# A helical minibinder against FlgE

The starting design was a 77-residue minibinder that laid two helices along a largely helical stretch of the bacterial flagellar protein FlgE.

Target sequence: MSDLSILGTAQAGMQTGLNGLKRNALNLASKDAMQSQGAPVEDLVEMKMNQYQVLASGKVIEAVDEILGSLLDEKI

Starting binder: MSEFEKNRALNVSILLEQMSGLSDLKAVLEEKLEKYEAKAEETGNTDPEILEQIAIHRKHIKRIDELLDLNAAIINS

In silico complex, binder last:
């Protein structure tokens, strides 16, 4: 995973979070089909963390886009 | 270490890496802001284009601080 630029790290965070959400959904579907013997608490907590990862990464991308646009419009 | 703990460690690592990049960008903006503030003082704070850039840079720095707080809050959740 690259840390060479803030946009790159935000895109990696978005991808990592989305991949995690996909894994969480597949795990929950699998446990449901096998009549899970316990609450899927760890999967639900992990899903919430992955959702926050996507949220934070998206906000960073929005901010960087706005900042770069503002700098490109700079007259000085 | 459980699978849950490994995944949390990965997410925390990425959030910290984002904070490092945000801090670097903030430092660049702070340096630019300092130069604009000095230039505004040299011209008696009357150049509207310079004053606008000061306001824009302060807004961006505040936005970055908010994102740093968000990432920290997620890490501590």
């Amino acid at each position: 995973m690259s840390d060479l630029s803030i946009l790159g790290t935000a895109q990696a965070g978005m991808q990592t979070g989305l991949n995690g959400l996909k894994r969480n959904a597949l795990n929950l579907a699998s446990k449901d089909a096998m009549q899970s013997q316990g609450a899927p608490v760890e999967d639900l907590v992990e899903m919430k963390m992955n959702q926050y990862q996507v949220l934070a990464s998206g906000k960073v991308i929005e901010a960087v886009d706005e900042i770069l646009g503002s700098l490109l419009d700079e007259k000085i | 270490m459980s699978e849950f703990e490994k995944n949390r460690a990965l997410n925390v690592s990425i959030l910290l890496e984002q904070m490092s990049g945000l801090s670097d960008l903030k430092a660049v903006l702070e340096e630019k802001l300092e130069k604009y503030e000095a230039k505004a003082e040299e011209t008696g704070n009357t150049d509207p284009e310079i004053l606008e850039q000061i306001a824009i840079h302060r807004k961006h720095i505040k936005r970055i601080d908010e994102l740093l707080d968000l990432n920290a809050a997620i890490i501590n959740s």

The binder's first helix ran from the target's Glu42 and Glu46, past Gln53 and Ser57, to the loop around Glu74. Its second helix came back along the target's Ile67, Val60 and Tyr52.

All structures and binding effects here are model predictions, and experiments might show something different. Each variant carried mutations in the binder and was compared with the parent, the best design up to that point.

## 1. Glu3 to Arg

The Glu3 to Arg variant was predicted to bind better than the parent. The glutamate had made no lasting contact, whereas arginine formed salt bridges with the target's Asp43 and Glu46. Pairing with that acidic patch apparently outweighed the nearby positive charge of the target's Arg23. This variant became the parent.

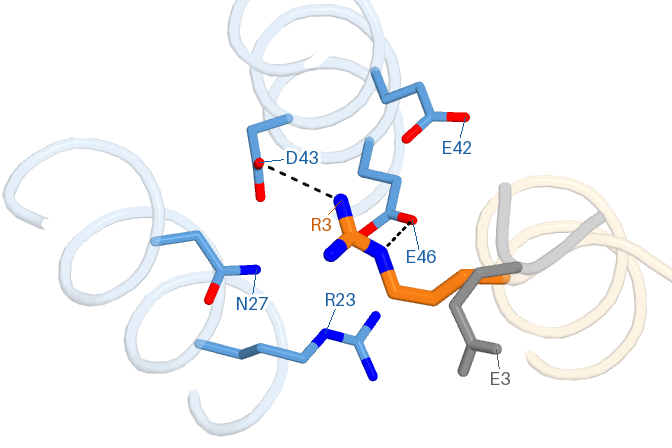
Glu3 to Arg near the target's Arg23, Asp43 and Glu46, with the old side chain gray, the new one orange and target residues blue. In every panel, a dashed line is a polar contact in that particular model; the text goes by what most predictions agree on, which may be fewer bonds.

## 2. Arg3 to Tyr

Arg3 to Tyr was dropped, with weaker predicted binding. Tyrosine lay against the target's Glu46 and hydrogen-bonded to its Arg23, but the salt bridges were gone. A neutral ring seems a poor substitute for charge pairing here.

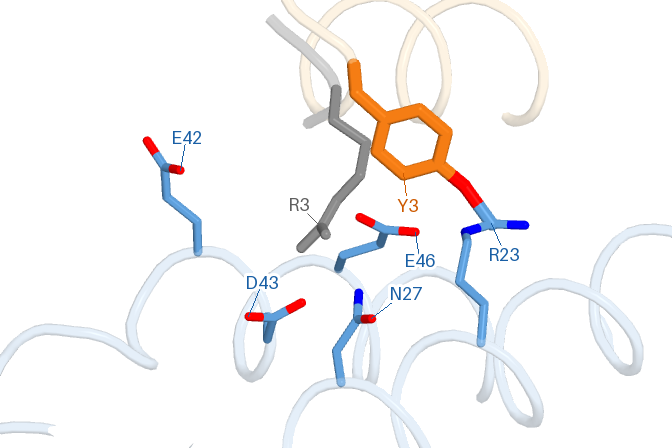
Arg3 to Tyr beside the target's Arg23, Asp43 and Glu46.

## 3. Lys6 to Glu

The Lys6 to Glu variant was expected to keep the parent's affinity. Neither side chain held on to the target, which probably explains why reversing the charge mattered little. The parent stayed.

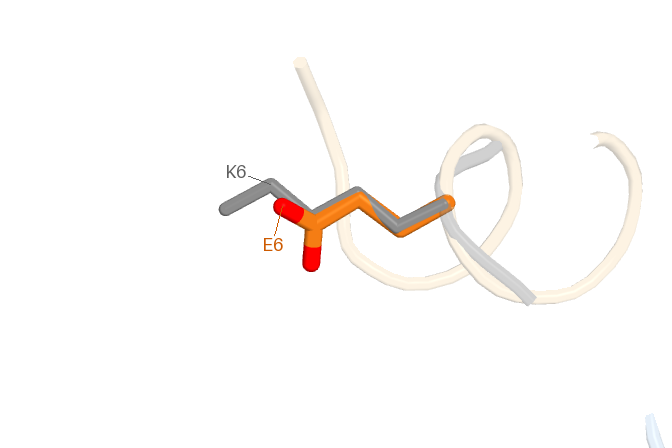
Lys6 to Glu, with no target residue close enough to draw.

## 4. Ile74 to Leu

With Ile74 to Leu, predicted affinity diminished. Isoleucine had rested on the target's Met49 and Tyr52; leucine kept only Tyr52, and contacts along the binder's first helix shifted. The two are equal in size, so the branching of the side chain likely mattered. Isoleucine was kept.

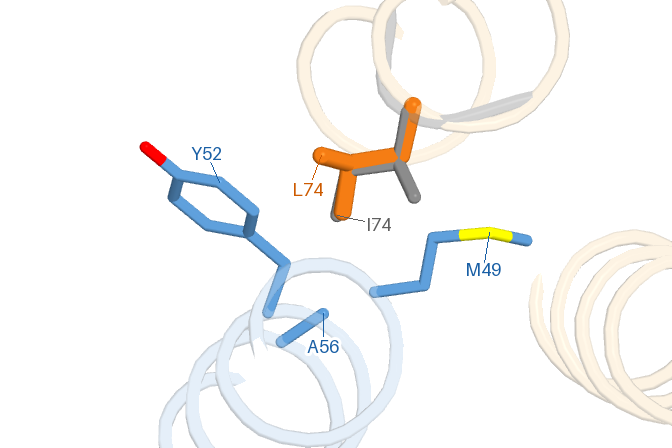
Ile74 to Leu near the target's Met49 and Tyr52.

## 5. Glu17 to Arg and Leu25 to Tyr

The variant combining Glu17 to Arg with Leu25 to Tyr was modelled as about as good a binder as the parent. Arg17 only grazed the target's Thr9, where glutamate had packed. Tyr25 traded the target's Ile67 for Ile6, Val64 and Leu71, while the binder's Lys32 and Tyr36 lost their polar links to the target's Glu74. Gains and losses may have cancelled, and neither mutation was kept.

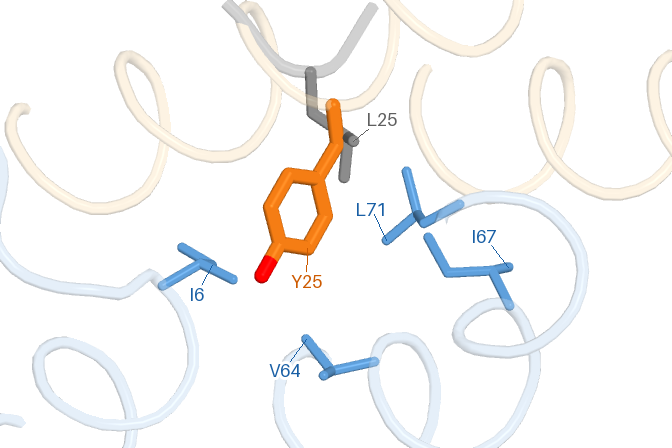
Leu25 to Tyr among the target's Ile6, Val64, Ile67 and Leu71.

## 6. Arg3 to Lys and Leu10 to Phe

Arg3 to Lys with Leu10 to Phe bound worse in the prediction and was discarded. Phenylalanine sat on the target's Thr16, as leucine had. Lysine, although still positive, formed no stable link to the target's Asp43 or Glu46. Arginine's longer, forked side chain may reach them more easily, but this pair cannot separate the two effects.

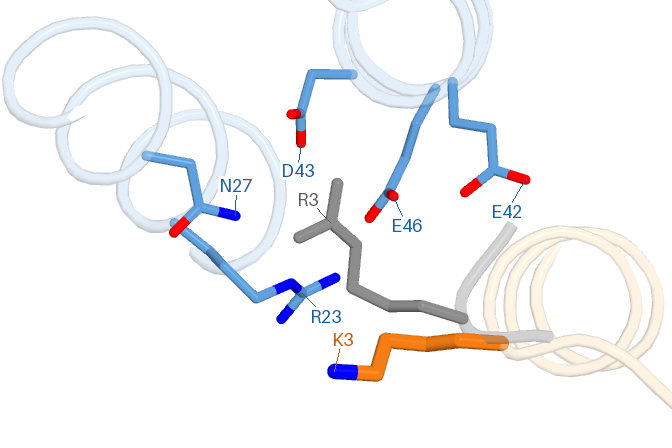
Arg3 to Lys near the target's Asp43 and Glu46.

## 7. Arg63 to Lys

The Arg63 to Lys variant was predicted to hold its affinity, leaving the parent in place. In this parent, the arginine simply leaned on the target's Ala63, and lysine did the same.

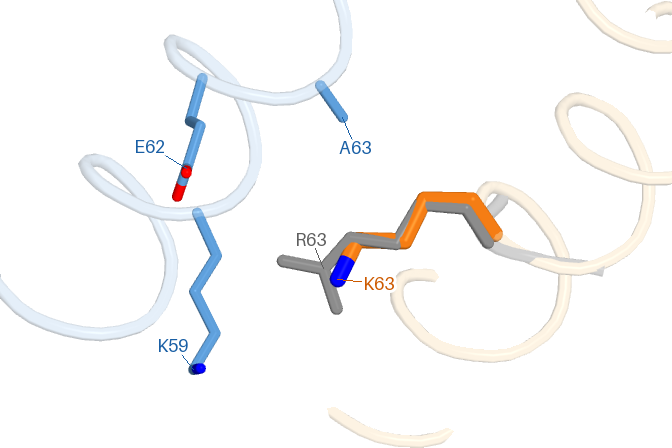
Arg63 to Lys beside the target's Lys59, Glu62 and Ala63.

## 8. Arg63 to Asn

With Arg63 to Asn, computed affinity was again retained. The shorter, neutral asparagine left the target's Ala63 and only brushed Glu66, suggesting that neither length nor charge was essential here in this parent. The mutation was not carried forward.

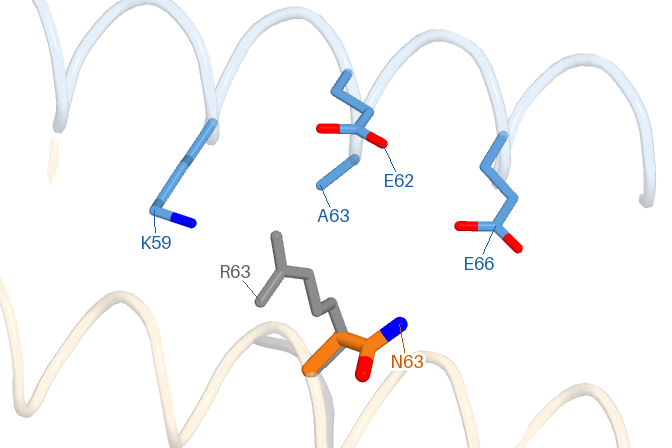
Arg63 to Asn near the target's Ala63 and Glu66.

## 9. Arg8 to Ser and Asp24 to Ala

The variant with Arg8 to Ser and Asp24 to Ala was a poorer predicted binder and was set aside. Arg8 had only skimmed the target's Met49, and Asp24 and both replacements had no persistent contact. The binder's Asn7 switched its hydrogen bond from the target's Asn50 to Glu46, but the contacts offer no clear explanation.

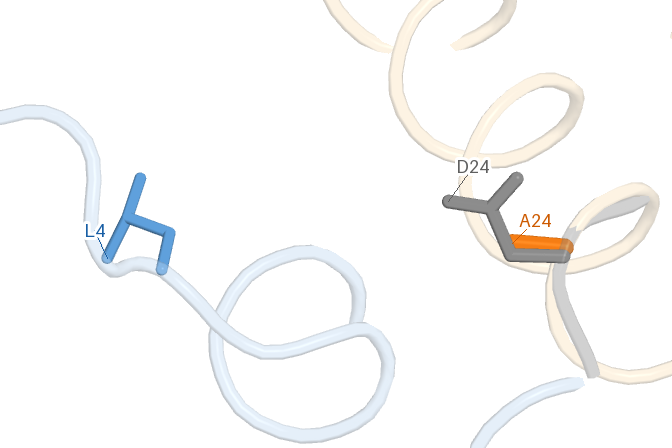
Asp24 to Ala, with the target's Leu4 nearby.

## 10. Gln53 to Glu and Asn71 to His

Gln53 to Glu with Asn71 to His was a keeper, predicted to bind better. The binder's Glu53 stayed against the target's Glu74, despite their like charges, and also reached Ile76. His71 settled onto the target's Ala56, which asparagine had scarcely reached. Meanwhile, the binder's Asn11 gained hydrogen bonding to the target's Gln53. Closer packing may explain the gain, though neither mutation was tested alone. Both entered the new parent.

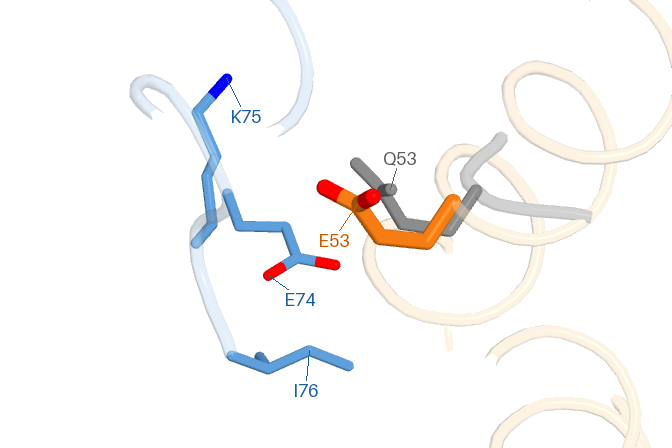
Gln53 to Glu beside the target's Glu74, Lys75 and Ile76.

## 11. Asn7 to Lys

The Asn7 to Lys variant was expected to lose affinity. Lysine preserved the hydrogen bond to the target's Asn50 but brought positive charge close to its Arg23. The binder's Asn11 also lost hold of the target's Met49 and Asn50. Repulsion and crowding are plausible causes, and asparagine stayed.

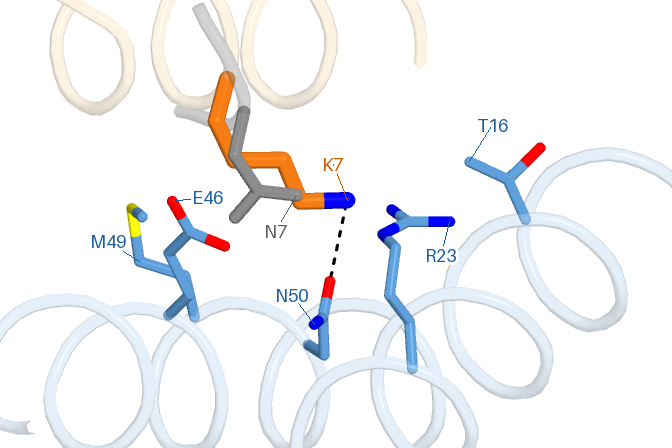
Asn7 to Lys among the target's Arg23, Glu46, Met49 and Asn50.

## 12. Lys35 to Gly

Lys35 to Gly left predicted affinity about where it was. Neither residue engaged the target. Glycine tends to destabilize helices, but no cost showed here, and the parent was unchanged.

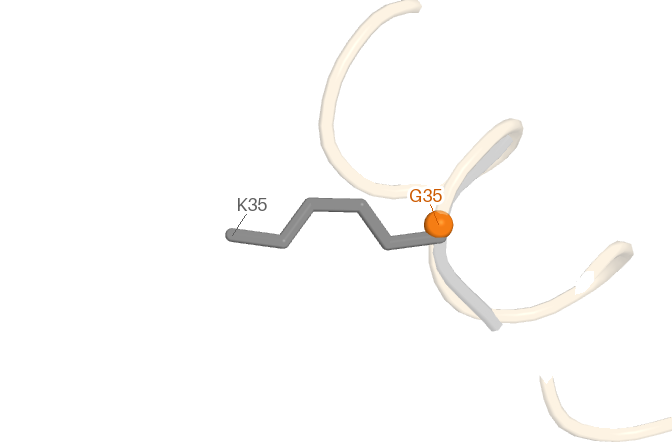
Lys35 to Gly, with no target residue within drawing range.

## 13. Gln18 to Glu and Leu70 to Phe

The variant with Gln18 to Glu and Leu70 to Phe was modelled as roughly the parent's equal. Glutamate kept the hydrogen bond to the target's Ser57 but lost the one to the Thr9 backbone, as fits a side chain lacking glutamine's amide donor. Phenylalanine added the target's Leu55 to the existing contacts with Ala56 and Lys59. Neither was adopted.

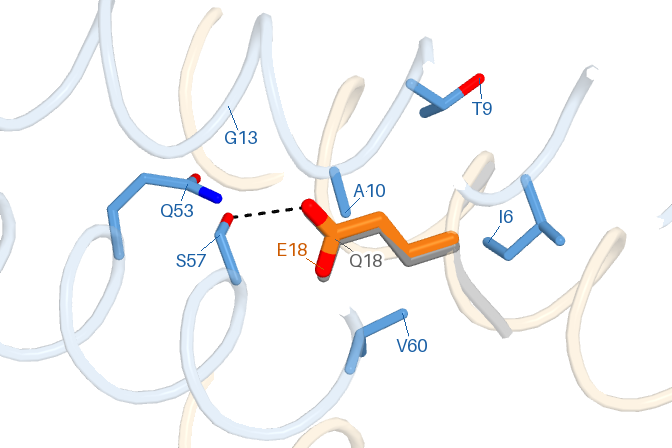
Gln18 to Glu near the target's Thr9, Ala10 and Ser57.

## 14. Leu70 to Phe

Leu70 to Phe alone brought no real gain or loss in predicted binding. The ring again reached the target's Leu55, but packing on its Val60 and Ile76 was lost elsewhere, perhaps offsetting that. Leucine remained. The result suggests that Glu18 had also been roughly neutral.

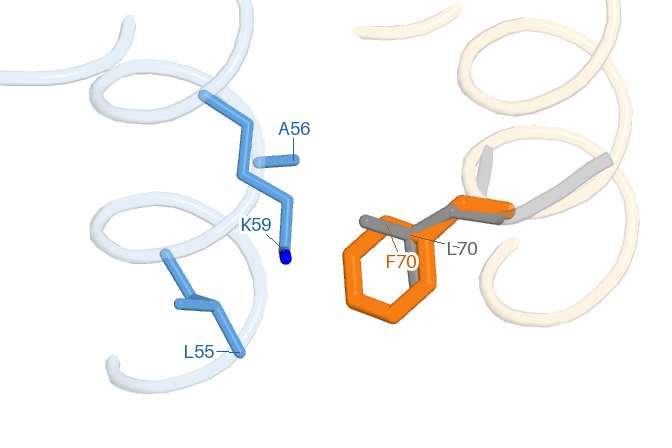
Leu70 to Phe against the target's Leu55, Ala56 and Lys59.

## 15. Arg63 to Ala and Ser77 to Asn

The variant with Arg63 to Ala and Ser77 to Asn was predicted to lose a great deal of affinity, and was rejected. In this parent, Arg63 formed salt bridges with the target's Glu62 and Glu66, while Ser77 hardly met its Tyr52. The variant docked differently, with alanine grazing the target's Leu18 and Asn77 free. Lost salt bridges might have contributed, but the earlier parent tolerated a neutral Asn63, so the cause remains uncertain.

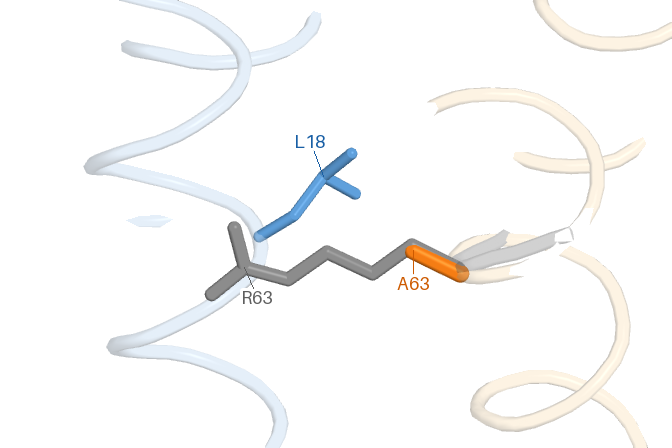
Arg63 to Ala near the target's Leu18, with the old binder laid onto the new pose.

## 16. Arg3 to Ala and Ile74 to Pro

With Arg3 to Ala and Ile74 to Pro, predicted affinity fell. Alanine could not form salt bridges with the target's Asp43 and Glu46. Proline, which also strains helices, kept the target's Tyr52 but lost Met49. Both losses echoed earlier variants, so either could have contributed. The parent stood.

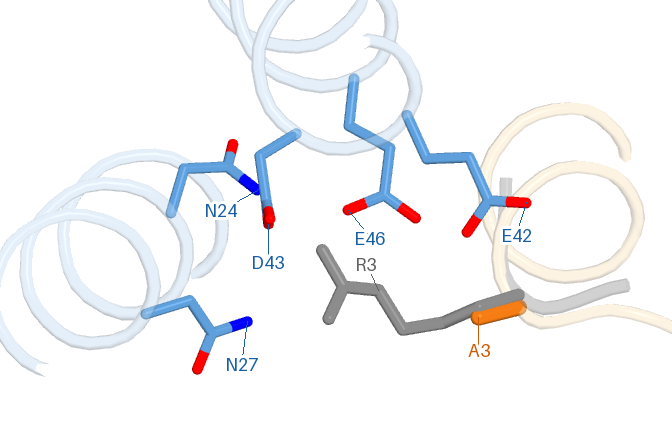
Arg3 to Ala near the target's Asp43 and Glu46.

## 17. Gln18 to Glu and His60 to Asn

The variant with Gln18 to Glu and His60 to Asn was a far worse predicted binder and was not kept. His60 had lain on the target's Glu66 and Ile67 and hydrogen-bonded to Ser70. The binder now sat differently: Asn60 bonded to the target's Gln11 and Gln15, and Glu18 left Ser57 to skim Leu21, Met47 and Gln51. Since Glu18 had been tolerated alongside Phe70, suspicion falls on losing the histidine, although that was never tested alone.

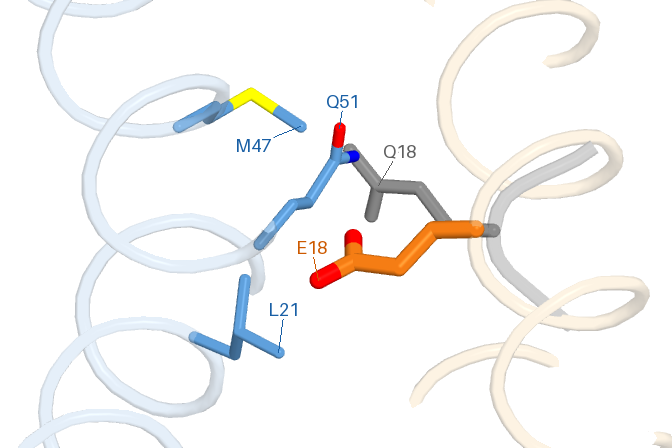
Gln18 to Glu near the target's Leu21, Met47 and Gln51, with the old binder laid onto the new pose.

## The final design and what FlgE favors

The best design was variant 10, carrying Glu3 to Arg, Gln53 to Glu and Asn71 to His. It was predicted to bind far better than the starting design, with a confidently modelled interface.

Final binder: MSRFEKNRALNVSILLEQMSGLSDLKAVLEEKLEKYEAKAEETGNTDPEILEEIAIHRKHIKRIDELLDLHAAIINS

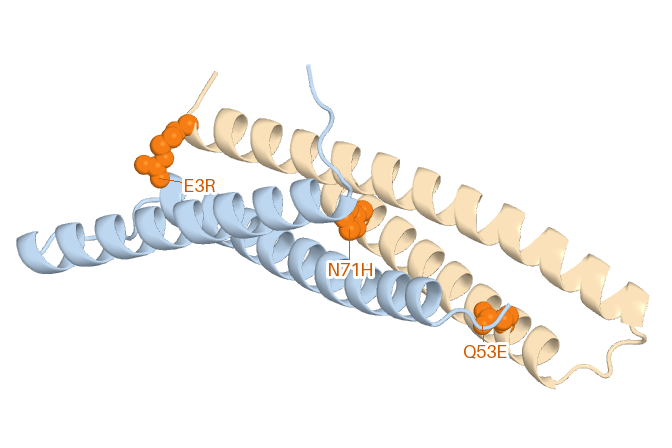
The final complex, with the target pale blue, the binder pale orange and side chains that differ from the start as orange spheres.

The predictions favor arginine at binder position 3, facing the target's Asp43 and Glu46, and isoleucine at 74, spanning its Met49 and Tyr52. Between the contact patches, they favor neutral amides at binder positions 7 and 11 for the target's Asn50 and Gln53, while Gln18 bonds to its Ser57. The binder's Glu53 and His71 are supported as a pair.

The modelled hydrophobic contact runs through the binder's Ile14, Leu22, Leu25, Leu29, Ile64, Leu67 and Leu70, though most of these were never varied. Larger rings at 25 and 70 brought no net gain, and binder positions 6 and 35 appeared tolerant.

The predictions argue against lysine at binder position 7, near the target's Arg23, and against replacing Arg3 or Ile74, even with similar side chains. They also suggest caution with the binder's His60 and Arg63, since the pairs that included Asn60 or Ala63 changed the pose and sharply weakened predicted binding.